Target, a HIT domain-containing protein from Burkholderiales: MKECVLCSRHTDEVVLYIHDNWRVLLVEDADYPGFCRVVWSDHVSEMTDLSPTDRAELMQVVWLVEETIRKVMQPDKINLASLGNMVPHLHWHIIPRYANDRNFPDSVWSAAKRKPDEKDRLIRKDRISELKKTLSVILERQYGLSRKP

Starting minibinder: MRPLTPKRERSFRQKVLDAIEAGDETQAAAAERYMERVHGGPPTEAQLAFLTGEQRARFDELRRRAQ

Modelled complex:
Amino acid sequence: MKECVLCSRHTDEVVLYIHDNWRVLLVEDADYPGFCRVVWSDHVSEMTDLSPTDRAELMQVVWLVEETIRKVMQPDKINLASLGNMVPHLHWHIIPRYANDRNFPDSVWSAAKRKPDEKDRLIRKDRISELKKTLSVILERQYGLSRKP
Amino acid sequence: MRPLTPKRERSFRQKVLDAIEAGDETQAAAAERYMERVHGGPPTEAQLAFLTGEQRARFDELRRRAQ
Repeated sequence: MKECVLCSRHTDEVVLYIHDNWRVLLVEDADYPGFCRVVWSDHVSEMTDLSPTDRAELMQVVWLVEETIRKVMQPDKINLASLGNMVPHLHWHIIPRYANDRNFPDSVWSAAKRKPDEKDRLIRKDRISELKKTLSVILERQYGLSRKP
Repeated sequence: MRPLTPKRERSFRQKVLDAIEAGDETQAAAAERYMERVHGGPPTEAQLAFLTGEQRARFDELRRRAQ
């Protein structure tokens, strides 16, 4: 049986918030600063494996993370993607996109179209500290203190 | 075993009722895994006492199917 990398928290994850039912991760990708994932705690493959209450909660978290990224990272567009062919444990990707990013308008998983401007990358990278703080405040206000790992 | 907060108790009860309403053994298993995460063990008789006898029988059947 293939081991699922999302079923347990790994030391290489940058975890921003842990709830009873989900956790929010920062994806460390120099080309896509501010890229976050929301990972459901239980190993289920699809949104429709969740009850209506649980799927509504998960989407509320995804939208709250999206809204926060929009405020702090000021992207040209957000991409929301569940996917999961590689890791069939339910999670959402929330990805700030810029017109001059590595792959625009293609997906972040496609062939590179350009080398992003280094000055823009550094400016966006510098906003990550504010993103982490703002997400922590917003999620704690809505869902309470983060669980211990 | 960790005591349930009122919020977690409401969450557990909702997961159980959702599973019963759907007739869905995957959701029943999810309710039990939730209790492992937040309580540290399976639901106790006292924690299931909010169910009517008929609801309890339905939940127990779903739990059995999920085994």

All structures and outcomes here are computed, and none has been tested by experiment.

## Variant 1

K15->H in binder helix 1, with R33->Y in helix 2, is predicted to be deleterious. Both edits replace a long cation with a largely uncharged ring. Neither this variant nor the starting design docks reliably, so contacts cannot explain the difference. The starting design remains the template, the best design so far, on which each variant is built.

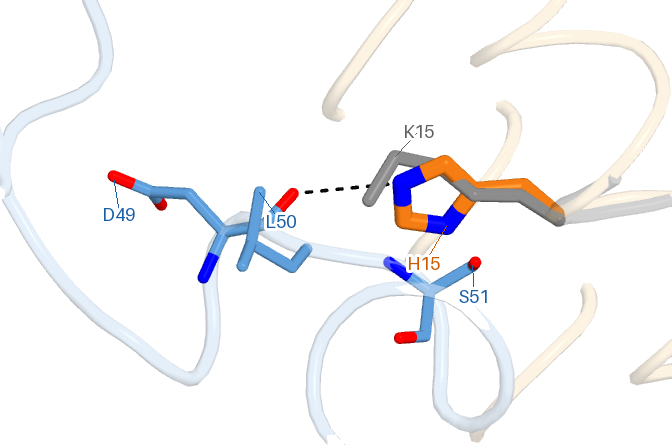
K15->H near target D49, L50 and S51, with the old binder superposed on the new pose (old side chain gray, new orange, target residues blue). Here and below, any dashes link polar atoms that lie close in one sampled model; the discussion ignores those that don't recur across predictions.

## Variant 2

Y34->R, R37->L and V38->R, all in helix 2, are together predicted to be deleterious. They rearrange charged and hydrophobic groups over about one helical turn, but the binding mode stays unresolved.

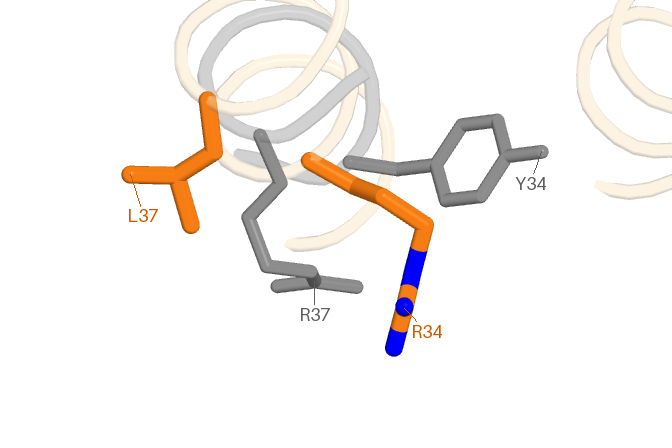
R37->L and Y34->R, with the old binder superposed on the new pose and no target residue near enough to draw.

## Variant 3

For D18->E in helix 1 with A30->D and Y34->K in helix 2, the predicted effect is deleterious. Lengthening one acid and adding charges to helix 2 yields no dependable placement on the target.

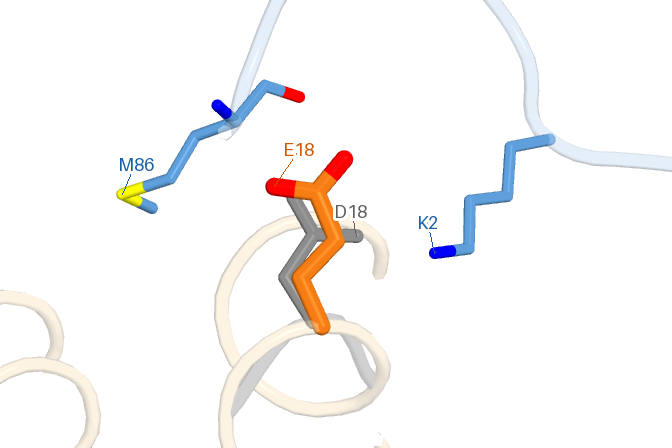
D18->E near target K2 and M86, with the old binder superposed on the new pose.

## Variant 4

The helix 1 pair K7->Q and K15->R is predicted to be deleterious. One lysine becomes an uncharged amide and the other a broader cation, with no trustworthy contacts to interpret.

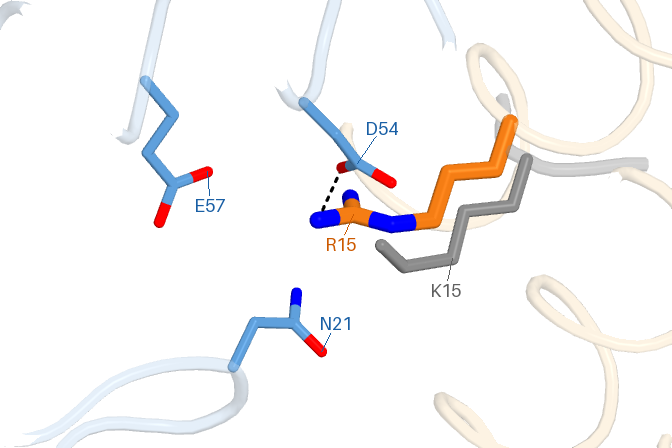
K15->R with target N21, D54 and E57.

## Variant 5

Combining A30->N, Y34->N and R37->A in helix 2 is predicted to be deleterious. The helix loses an aromatic ring and a positive charge, and its position on the target remains uncertain.

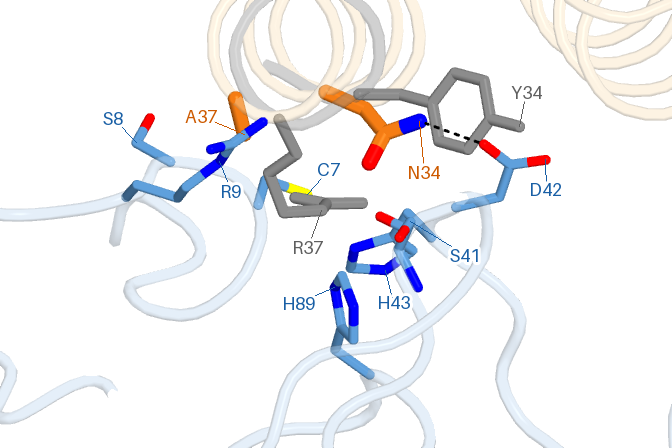
R37->A and Y34->N near target residues including S41, D42 and H43, with the old binder superposed on the new pose.

## Variant 6

R8->K in helix 1, joined by Q27->R and A30->L in helix 2, is predicted to be deleterious. Extra charge and hydrophobic bulk early in helix 2 do not settle the docking.

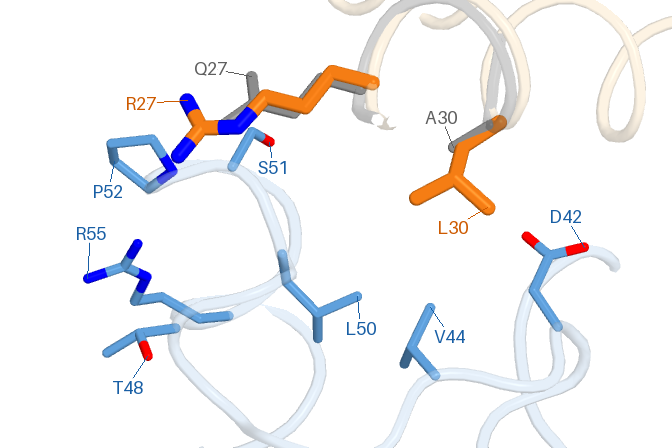
Q27->R and A30->L with target residues including D42, V44 and S51.

## Variant 7

K7->R and R8->K in helix 1, plus R37->K in helix 2, are predicted to be deleterious. These swaps preserve charge while altering reach and hydrogen-bonding geometry, but the complex is too uncertain to show which matters.

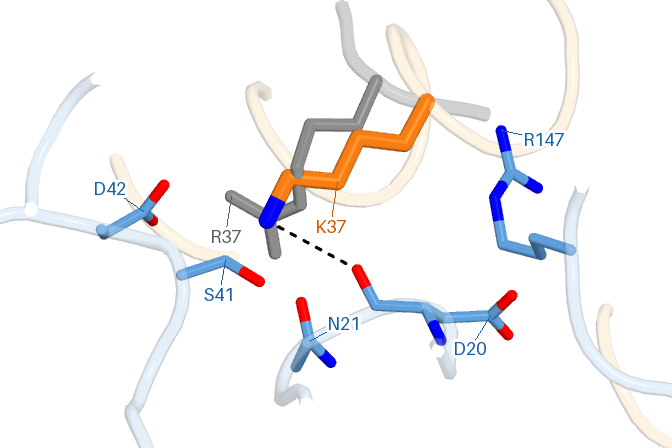
R37->K with target D20, N21, S41, D42 and R147.

## Variant 8

With R8->I in helix 1 and Y34->M and R37->Y in helix 2, the prediction is deleterious. The more hydrophobic surface finds no convincing site, and the starting design stays the template.

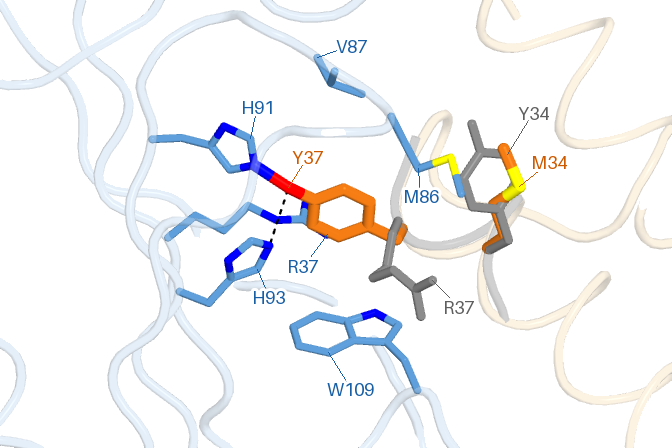
Binder edits R37->Y and Y34->M near target residues including M86, H91 and W109, with the old binder superposed on the new pose.

## Variant 9

T26->I and A30->G, both in helix 2, are predicted to be strongly beneficial. A well-defined complex appears, in which binder I26 rests against target D49 and binder G30 grazes target D42. Isoleucine may offer a better packing surface than threonine, while removing the alanine methyl may let the helix approach more closely. Neither edit is tested alone, and both pass into the new template.

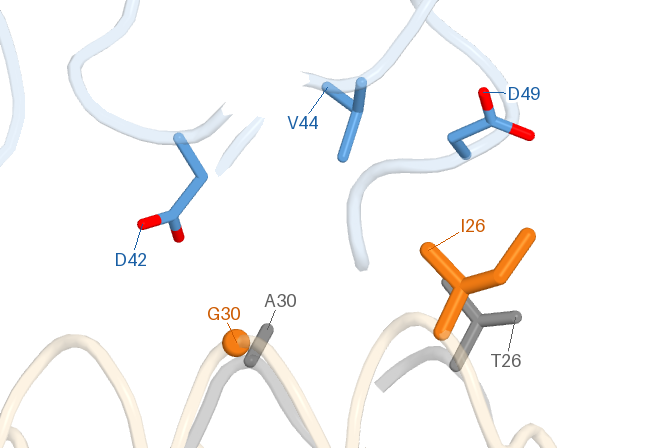
T26->I and A30->G with target D42, V44 and D49.

## Variant 10

R8->D with K15->R, both in helix 1, is predicted to be strongly deleterious. In the template, binder R8 forms a salt bridge with target D20, despite lying near the like-charged target R147. Binder K15 hydrogen-bonds to target N21 and pairs with target D54.

The variant no longer docks reliably. Aspartate at position 8 would plausibly repel D20, and arginine may fit the lysine's site poorly, but the effects cannot be separated. The template is kept.

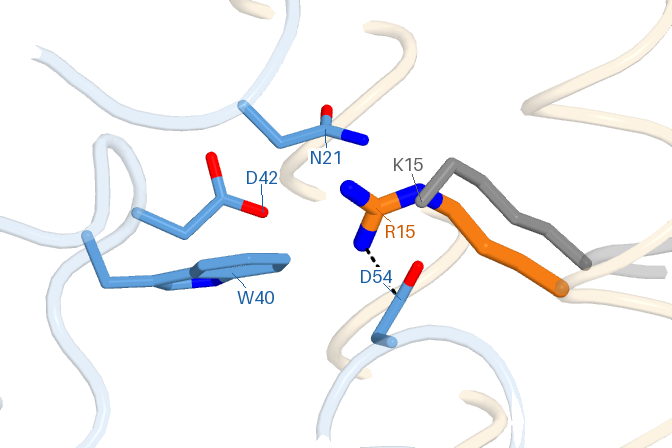
K15->R with target N21, W40, D42 and D54.

## Variant 11

Pairing K15->A in helix 1 with Y34->L in helix 2 is predicted to be strongly deleterious. The defined binding mode is lost. Alanine cannot supply the lysine's bonds to target N21 and D54. Binder Y34 lies against target D20 and N21 and hydrogen-bonds to D20, whereas leucine has neither the flat ring nor the hydroxyl. Either loss could be responsible, and both edits are dropped.

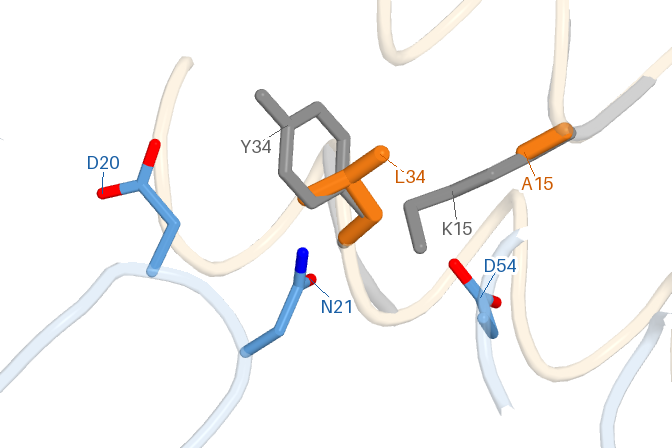
Y34->L and K15->A with target D20, N21 and D54, the variant superposed on the template's pose.

## Variant 12

R8->Q in helix 1, I26->K in helix 2 and Q47->H in helix 3 are jointly predicted to be strongly deleterious. The binder still docks, but Q8 makes a hydrogen bond to target D20 in place of the salt bridge, and the like-charge pairing with target R147 disappears. K26 trades packing on target D49 for a salt bridge to it. Binder Q14 gains contact with target T53, and position 47 has no persistent partner before or after.

The gains evidently fail to compensate, which suggests that the charge at position 8, the packing at 26, or both are worth more. The template is unchanged.

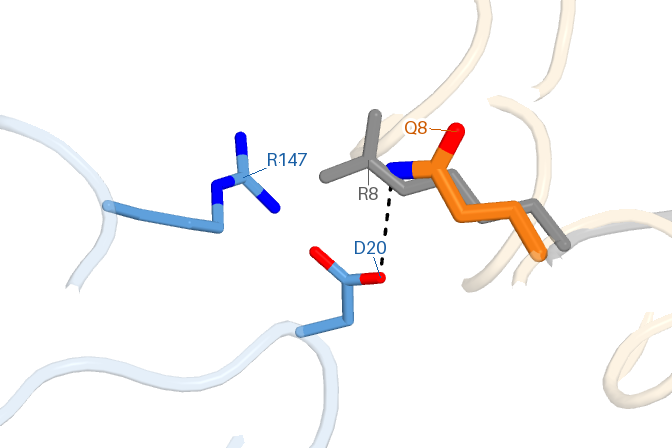
R8->Q with target D20 and R147.

## Variant 13

M1->Q in the N-terminal loop, with K7->Y and S11->R in helix 1, is predicted to be beneficial. Binder S11 has no lasting contact, whereas R11 reaches target D54 and E57 and forms salt bridges with them. Y7 packs against target H19, replacing the lysine's glancing contact with target Y143. Position 1 stays out of the interface, and a like-charge approach between binder R37 and target R147 disappears.

A long cation suits these helical acids and is a plausible source of the gain, though the tyrosine may share in it. All three edits enter the template.

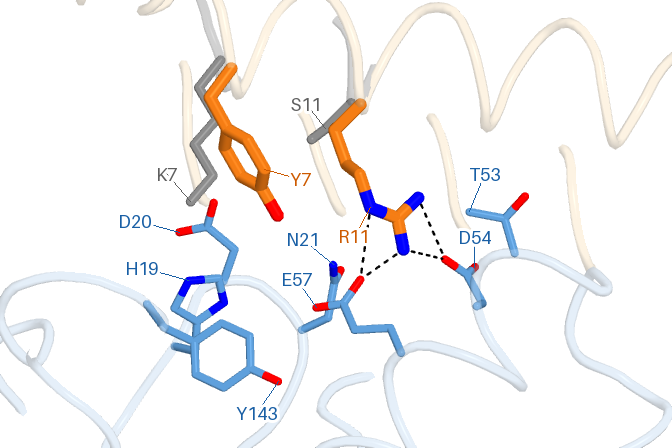
S11->R and K7->Y with target residues including H19, D54, E57 and Y143.

## Variant 14

The helix 1 edits Y7->K, R8->Q and R11->N are predicted to be strongly deleterious. They remove the ring that meets target H19 and the charges that pair with target D20, D54 and E57, and no reliable complex remains. Short, neutral amides probably cannot stand in for arginines against these acids. None of the edits is retained.

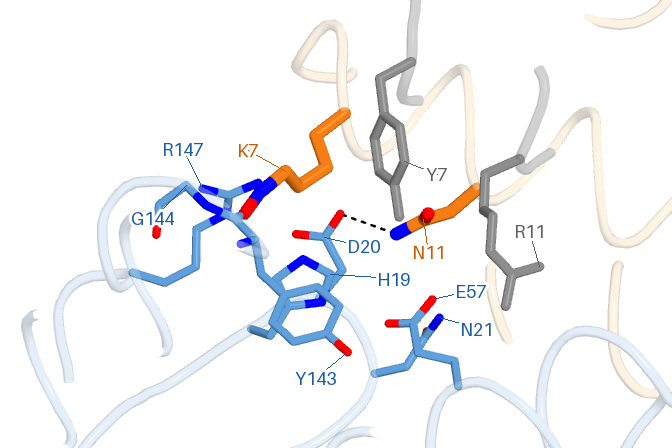
R11->N and Y7->K with target residues including H19, D20, E57 and Y143.

## Variant 15

For K15->Y in helix 1, V38->A in helix 2 and A57->E in helix 4, the predicted outcome is strongly deleterious. Docking becomes uncertain. Tyrosine lacks the charged tip that binder K15 presents to target N21 and D54, and alanine shortens the side chain that packs against target D20. Binder A57 has no regular target partner, so the other edits are the likelier causes. The template stands.

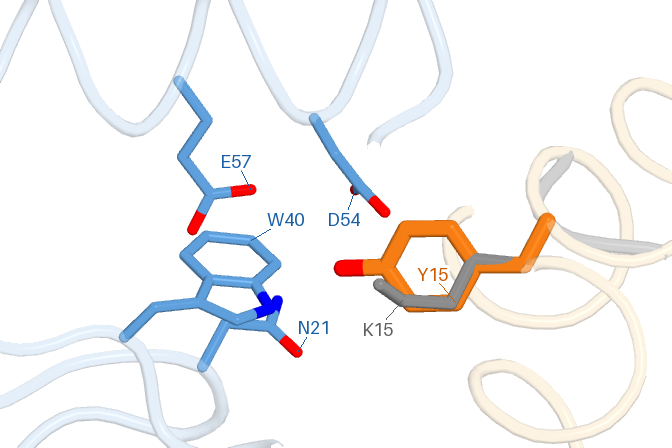
K15->Y with target N21, W40, D54 and E57, the variant superposed on the template's pose.

## Variant 16

D24->S in a loop, R33->K in helix 2 and Q47->H in helix 3 are predicted to be beneficial. Binder K33 lies against target D42 just as the arginine does, and positions 24 and 47 have no sustained target contact in either design. The contacts therefore do not explain the gain. This variant becomes the template.

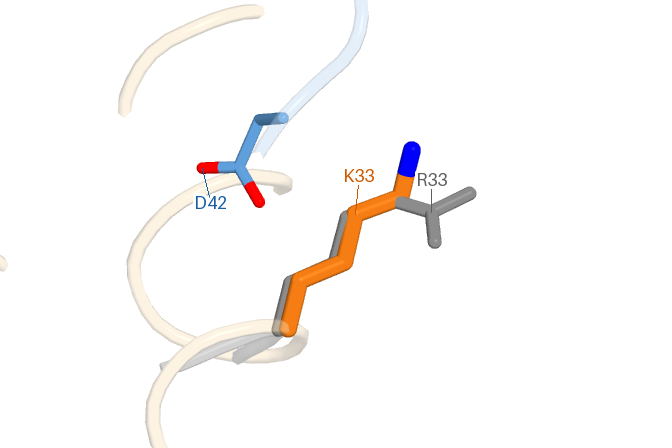
R33->K with target D42.

## Variant 17

R11->N and D18->S in helix 1, with R37->Q in helix 2, are predicted to be strongly deleterious. The complex loses its defined arrangement. In the template, binder R11 pairs with target D54 and E57, and binder D18 packs against and hydrogen-bonds to target S51. Binder R37 forms a salt bridge with target D42, rests on target S41, and hydrogen-bonds to target N21 and the backbone of D20. It also makes a backbone hydrogen bond with target R147.

Each replacement is shorter and uncharged, and probably cannot sustain these interactions, although their separate costs are unknown. The edits are discarded.

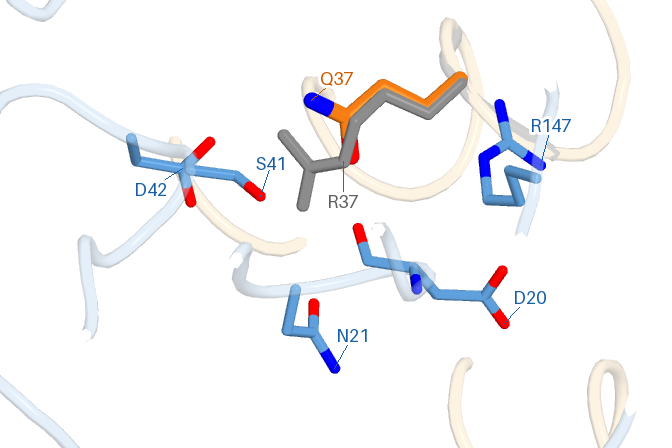
R37->Q with target D20, N21, S41, D42 and R147, the variant superposed on the template's pose.

## The best design and what the target favors

Variant 16 is the best design overall, with a confidently modelled interface and a large predicted improvement over the start. It carries M1->Q, K7->Y, S11->R, D24->S, T26->I, A30->G, R33->K and Q47->H.

Final sequence: QRPLTPYRERRFRQKVLDAIEAGSEIQAAGAEKYMERVHGGPPTEAHLAFLTGEQRARFDELRRRAQ

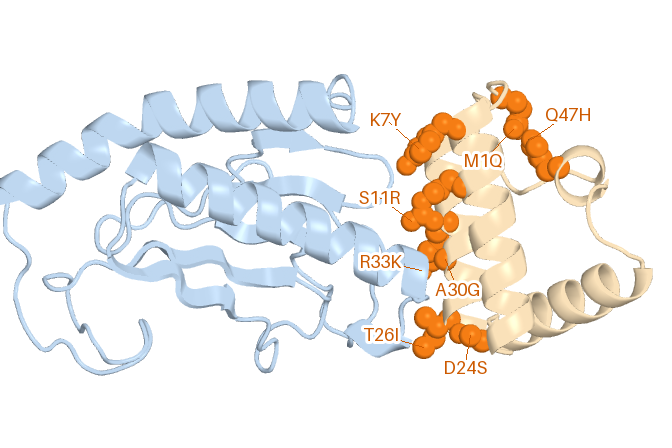
The final complex, with the target pale blue, the binder pale orange and side chains that differ from the start as orange spheres.

The predictions favor a binder that meets this acidic, polar surface with long cations from helices 1 and 2. Binder R8 pairs with target D20, R11 with D54 and E57, K15 with D54 and N21, and R37 with D42 and the neighboring loops.

Around these, the models favor close packing and hydrogen bonds. Binder Y34 offers a ring and hydroxyl to the target's D20–N21 loop, with binder V38 alongside. Binder D18 and Q27 meet target S51, while Q14 rests on target T53 and K33 on target D42. Branched, hydrophobic I26 against target D49 is favored together with glycine at 30. Binder Y7 accompanies a gain, but its contact with target H19 is not among those of the final model.

Because edits always come in groups, individual preferences remain inferences. The predictions argue against neutralizing or reversing the charges at binder positions 8, 11, 15 and 37, replacing K15 even with arginine, or trimming D18, Y34 or V38. They also caution against placing a cation beside every target acid, since the variant that gains a salt bridge through K26 fares much worse.